Q: The target is a DUF4269 domain-containing protein from Bacillales: MKTFADLQTGTHSQQLAYRLLTELDLMAALKHYSPVLCGTIPLGIDIPSSDLDVICEVRQFERFERTVTALYGELPQFRLKRKTIRGVPTVKANFRYQGKAFELFGQPQCVECQYAYLHMKIEHMLLMAHPEWKEKAIEMKKQGVKTEPAFASLLGISGDPYEGLLAYGKKAFGIGC

The starting design is a 76-residue minibinder: QSFSSAENLSLLERAIRVMRRIIRRAGKKSSSKSTRKIMRSRIKHALKVLFNDPSAIEKARQSDDDDDDDDDYRRQ

Where does it sit?

A: Its first two helices lie against target helices around L24, T67, A70 and L71, bordered by acidic E23 and D25 and basic R63 and R66. Its third helix meets the target strand at L80, and a largely acidic tail extends beyond. All structures and outcomes here are computed rather than measured. Each trial mutates the template, the best binder so far.

Q: How does A15V+V49Q+D67K rate for affinity: positive, negative or null?

A: Negative, most likely. V15 in helix 1 adds contact with target A70, but polar Q49 in helix 2 loses valine's packing against target R66. Reversing the charge at tail position 67 removes a salt bridge to target K81. Either loss could contribute.

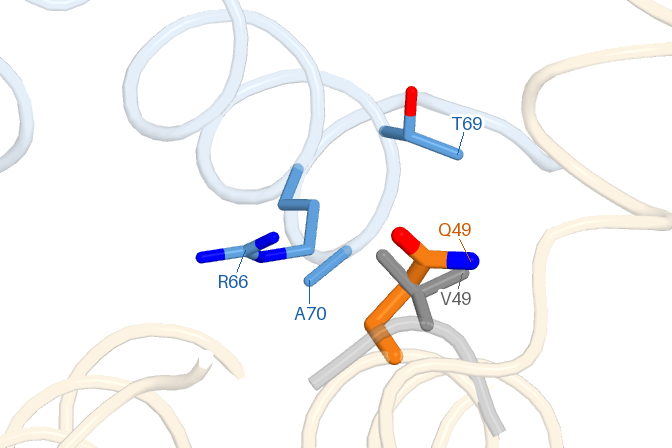
V49Q is shown near target R66, T69 and A70, with the old side chain gray, the new one orange and target residues blue. Dashes in these pictures mark polar contacts in a single prediction; the description keeps to bonds found in a majority of the models.

Q: Could V18I+D69A+R75W boost binding?

A: No, predicted binding stays level. The larger I18 in helix 1 keeps target L24 and also reaches D25 and Y72. The tail gives up salt bridges to target K92, D53 and E103, while W75 rests against target F105 and A116. Gains and losses may cancel.

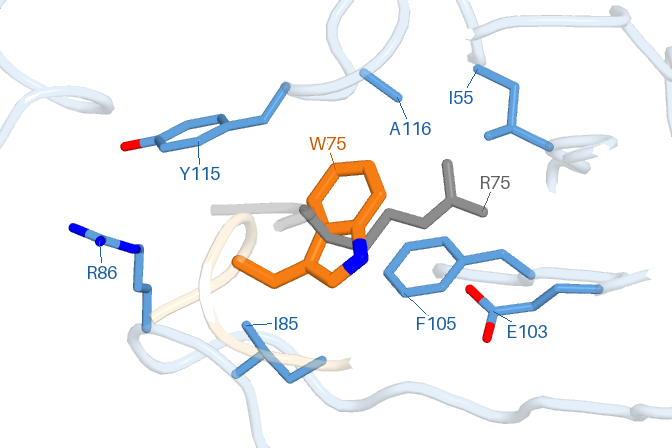
R75W is shown with target E103, F105 and A116.

Q: Does R14W+S41K+D71Q retain, exceed or fall short of the template's binding?

A: It is predicted to fall far short. In helix 1, R14 pairs with target D25 and lies against A29 and L71. Tryptophan cannot form that salt bridge, making it a suspect, but the variant cannot be placed reliably, so its contacts offer no explanation.

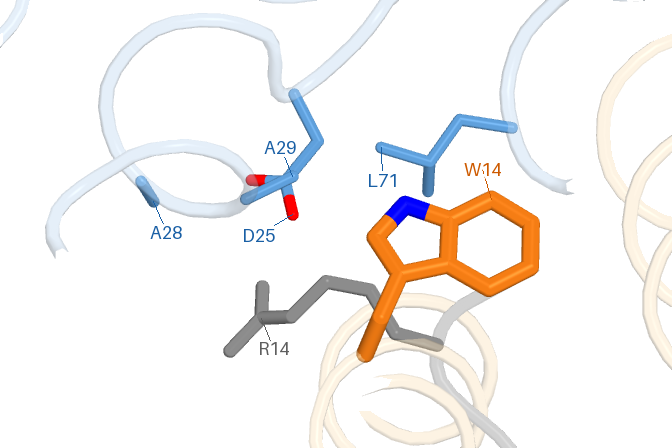
R14W is shown with target D25, A28, A29 and L71.

Q: Is L11S+R21T positive, negative or null for affinity?

A: Negative, by prediction. S11 trades leucine's packing on target T67 for a hydrogen bond to R63. T21 still touches target E23 but loses arginine's bonds to D25 and the T22 backbone. Both shorter side chains plausibly loosen helix 1.

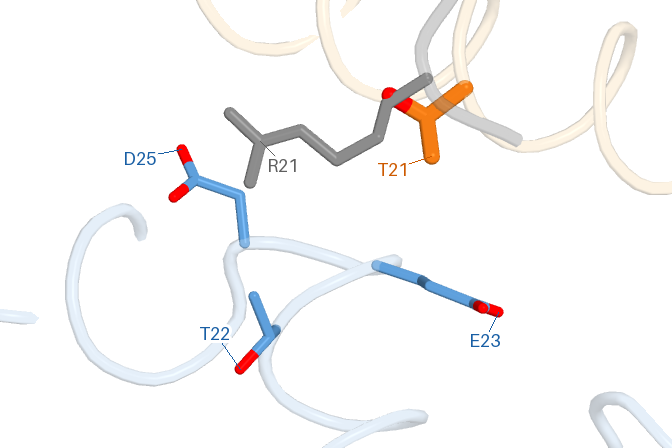
R21T is shown with target T22, E23 and D25.

Q: Could Y73D+R74D strengthen binding?

A: No, it is expected to stay level. D73 still touches target Y162, while D74 loses arginine's salt bridge to target E103 and only grazes E148. These tail contacts appear dispensable.

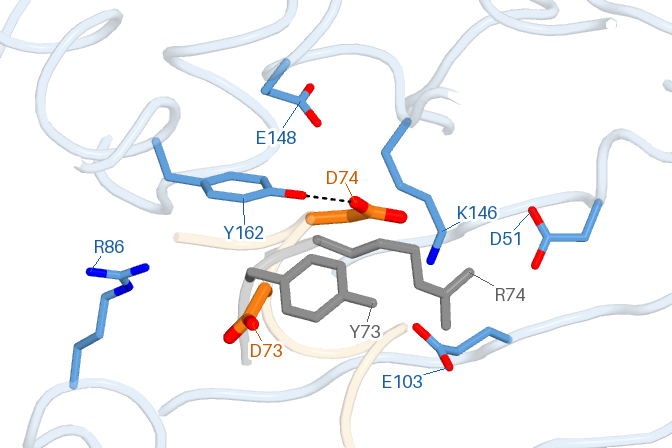
Y73D+R74D is shown with target E103, K146, E148 and Y162.

Q: Does N52G+P54D match, exceed or fall short of the template?

A: It exceeds it in predicted binding and becomes the template. Glycine at loop position 52 gives up a hydrogen bond to target R66. In helix 3, D54 replaces a proline with no lasting contact and forms a salt bridge to that same arginine. The charge pair may outweigh repulsion from nearby target E62, though neither mutation is tested alone.

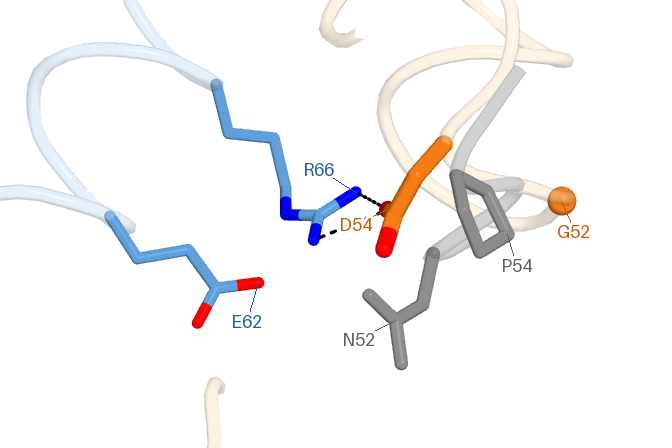
N52G+P54D is shown with target E62 and R66.

Q: How does Q1S+F3L+Y73D rate for affinity?

A: Null, in the predictions. Near the binder's N-terminus, S1 loses a faint contact with target Q60, and L3 keeps target R63 but not R66. D73 holds a backbone hydrogen bond to target Y162 without tyrosine's packing. Neither aromatic ring seems essential.

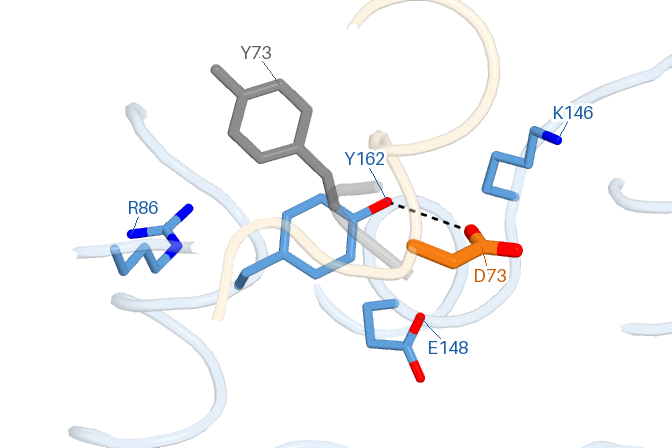
Y73D is shown with target K146, E148 and Y162.

Q: Could I57E+R74H improve binding?

A: No, predicted binding drops sharply. I57 in helix 3 nestles against target R66 and T69, whereas glutamate finds no stable partner, and binder A60 stops packing on target L80. H74 exchanges a salt bridge to target E103 for contact with F105. Since losing R74 is tolerated earlier, a charge at packing position 57 is the likelier cause.

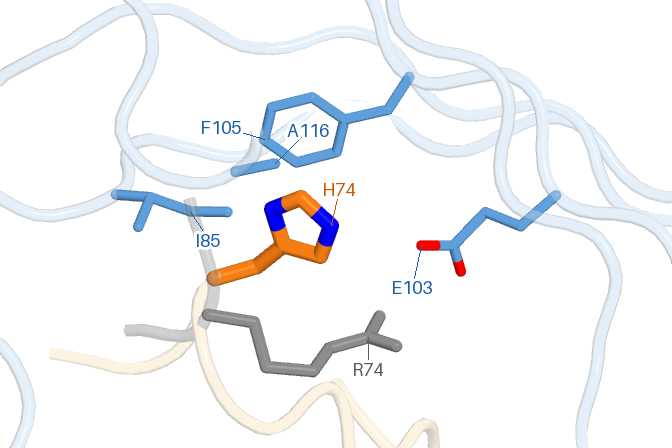
R74H is shown with target E103 and F105, the old binder overlaid on the new pose.

Q: Does F3Y+V18S+R74Y retain, exceed or fall short of the template's binding?

A: It retains it, as modelled. The new hydroxyls find partners: Y3 bonds to target E62, and S18 to the backbone of target L24. Y74 leaves target E103 for Y115 and A116. Helix 1 loses packing on target L71, perhaps offsetting the additions.

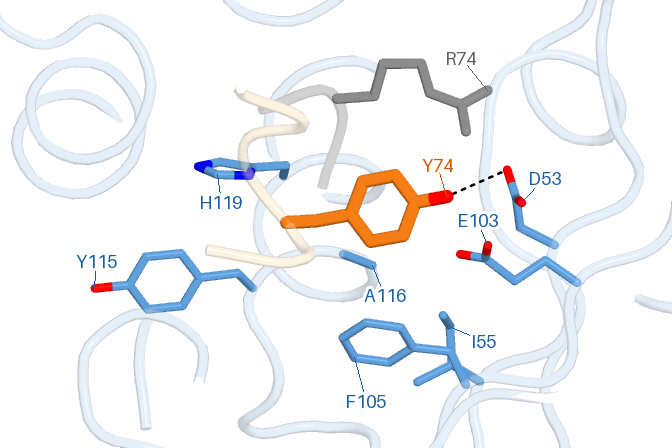
R74Y is shown with target E103, Y115 and A116, the old binder overlaid on the new pose.

Q: Is D64Q+Q76M positive, negative or null?

A: Null for predicted affinity. Position 64 in helix 3 only brushes the target either way. The terminal M76 loses glutamine's hydrogen bonds to target R86 and Q107, keeps Y115 and adds F105, apparently an even trade.

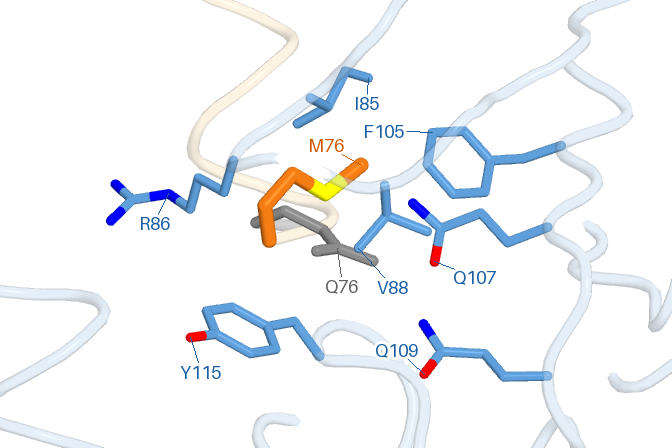
Q76M is shown with target R86, F105, Q107 and Y115.

Q: Could S63W+Q76M boost binding?

A: No, computed binding stays level. W63 in helix 3 lies against target R79 and K81, replacing a backbone hydrogen bond to K81. M76 now settles on target I85, R86 and V88. Its changing partners suggest a loosely held tail.

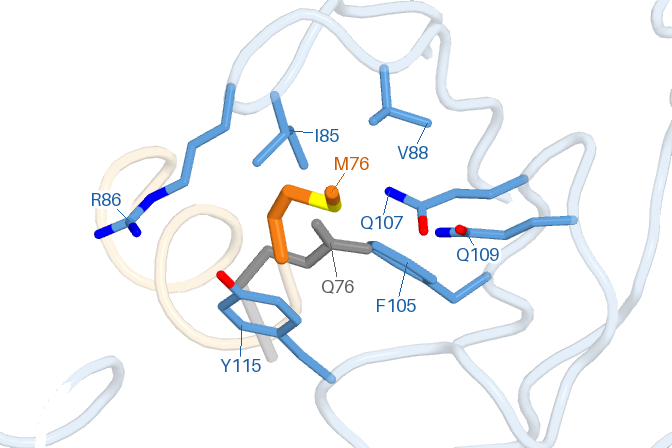
Q76M is shown with target I85, R86, V88 and Y115.

Q: Does H45Q+I57L+D72E match, exceed or fall short of the template?

A: It is predicted to match it. Q45 in helix 2 loses histidine's hold on target T69 and G73. L57 keeps target R66 and T69 and adds E65, so a similar aliphatic residue seems acceptable. E72 gains salt bridges to target K81 and K92, while binder R21 loses its bridge to target D25.

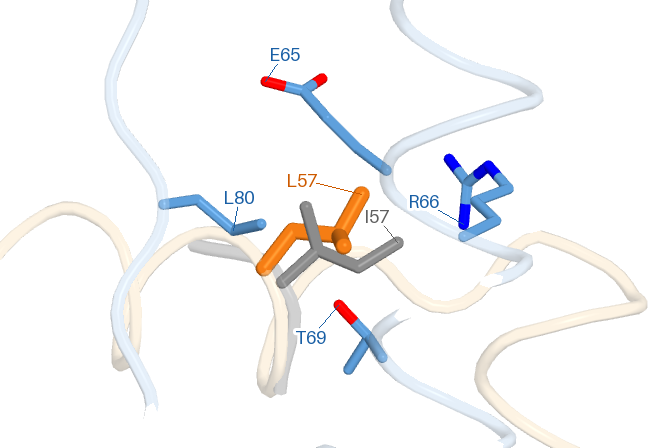
I57L is shown with target E65, R66, T69 and L80.

Q: How does V18I+D64A+R74D rate for affinity?

A: Positive, by prediction, and it becomes the template. I18 again extends from target L24 to D25 and Y72. A64 sits against target R79 where aspartate only skimmed the strand, and D74 loses arginine's contacts. Fuller packing may explain the gain, but V18I and R74D each also appear in a neutral trial, so the credit belongs to the combination.

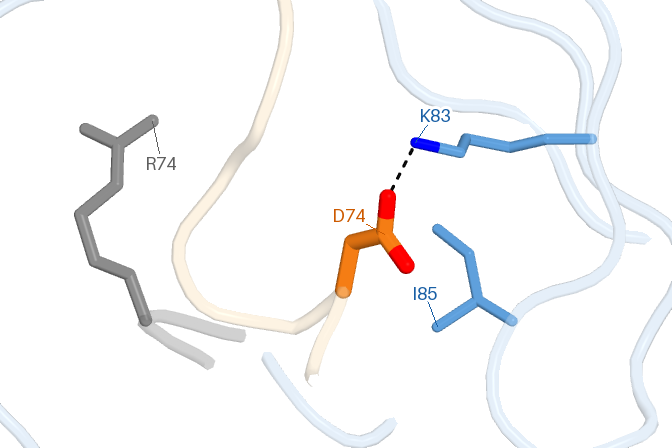
R74D is shown with target K83 and I85, the old binder overlaid on the new pose.

Q: Could L11F+L50I+D69E tighten binding?

A: No, it is expected to weaken it. F11 spreads from target T67 to A70 and L71, but I50 in helix 2 scarcely reaches target A70, where leucine packs. E69 loses a backbone hydrogen bond to target K92. The bulky ring may disturb how the helices sit, though its effect is not isolated.

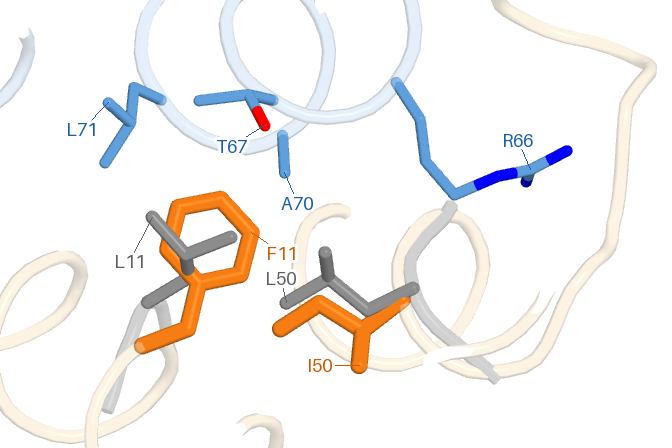
L11F+L50I is shown with target R66, T67, A70 and L71.

Q: Does R21I+I57W retain, exceed or fall short of the template's binding?

A: It falls short, as modelled. Like threonine earlier, I21 keeps target E23 but loses T22 and D25. W57 gains target E62 and E65 while leaving L80, and binder H45 loses its bond to target T69. Lost polar contacts, excess bulk or both could be responsible.

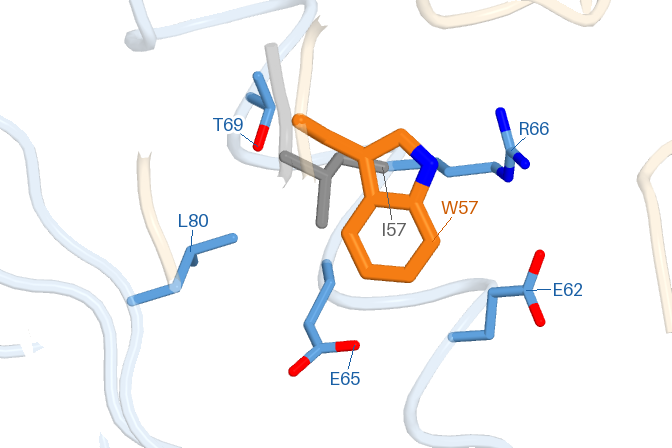
I57W is shown with target E62, E65, R66, T69 and L80.

Q: Is N8R+H45Y+D70L positive, negative or null?

A: Positive for predicted affinity, making it the template. Y45 lies across target T69, G73 and E74, hydrogen bonding to the backbone of G73 rather than T69. Its larger ring may cover this surface better. Neither R8 nor L70 on the binder makes a lasting target contact, but indirect contributions cannot be excluded.

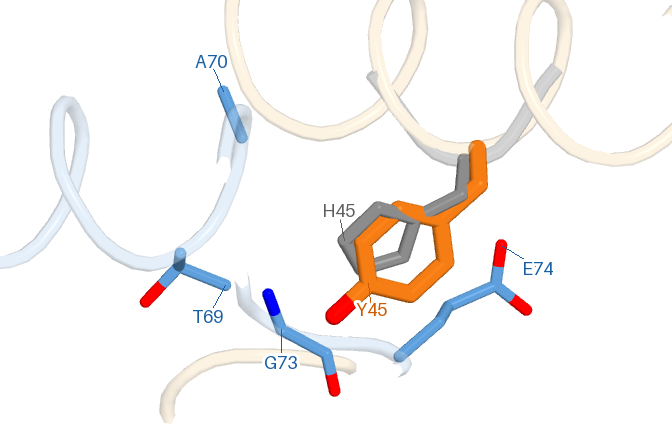
H45Y is shown with target T69, A70, G73 and E74.

Q: Could Q1S+F3L+Y73D boost binding on this template?

A: No, predicted binding again stays level. L3 preserves phenylalanine's packing on target R63 and R66. S1 loses a backbone hydrogen bond to target R63 and D73 leaves target Y162, suggesting that both ends tolerate change.

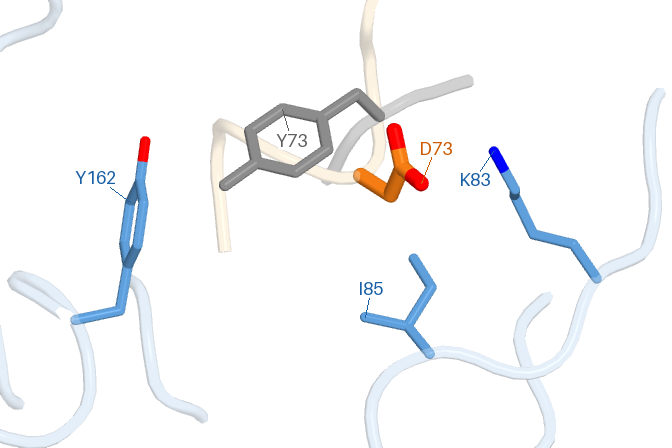
Y73D is shown with target K83, I85 and Y162.

Q: Does L50I+I57V match, exceed or fall short of the template?

A: It is expected to match it. The smaller V57 keeps target T69 but loses R66 and L80. I50 holds on to target A70 this time, which suggests that L50I alone does not explain the earlier decline.

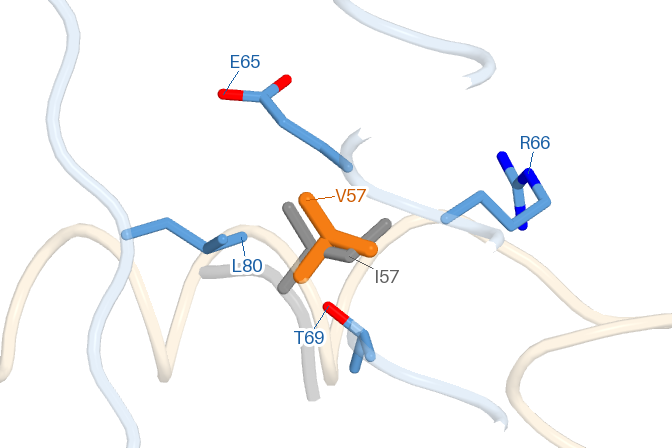
I57V is shown with target E65, R66, T69 and L80.

Q: Which design is best overall?

A: The one carrying N8R+V18I+H45Y+N52G+P54D+D64A+D70L+R74D, which has a confidently modelled interface and is predicted to bind far better than the start: QSFSSAERLSLLERAIRIMRRIIRRAGKKSSSKSTRKIMRSRIKYALKVLFGDDSAIEKARQSADDDDDLDDYDRQ

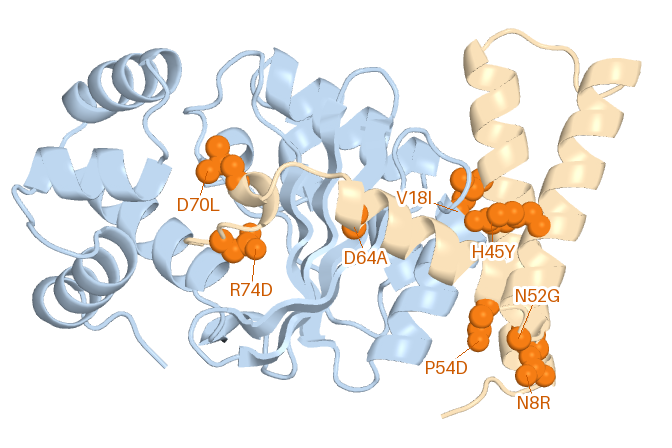
The final complex is shown with the target pale blue, the binder pale orange and the mutated side chains as orange spheres.

Q: What does this target want from a binder?

A: The predictions favor close helical packing edged with complementary charges, though grouped mutations make each position's role an inference. On binder helix 1, that means leucine at 11 against target T67 and L71, isoleucine at 18 against target L24 and Y72, and arginines at 14 and 21 facing the acidic target stretch from T22 to D25.

On helix 2, they favor tyrosine at 45 over target G73 and E74, and aliphatic residues at 49 and 50 around target A70. Helix 3 does best with aspartate at 54 facing target R66, accompanied by glycine at 52, and with isoleucine, leucine or valine at 57 against target T69.

They disfavor combinations that remove binder R14 or R21, put serine or phenylalanine at 11, make 49 polar, or make 57 acidic or very bulky. The binder's ends accept many substitutions, but new contacts there bring no clear predicted gain.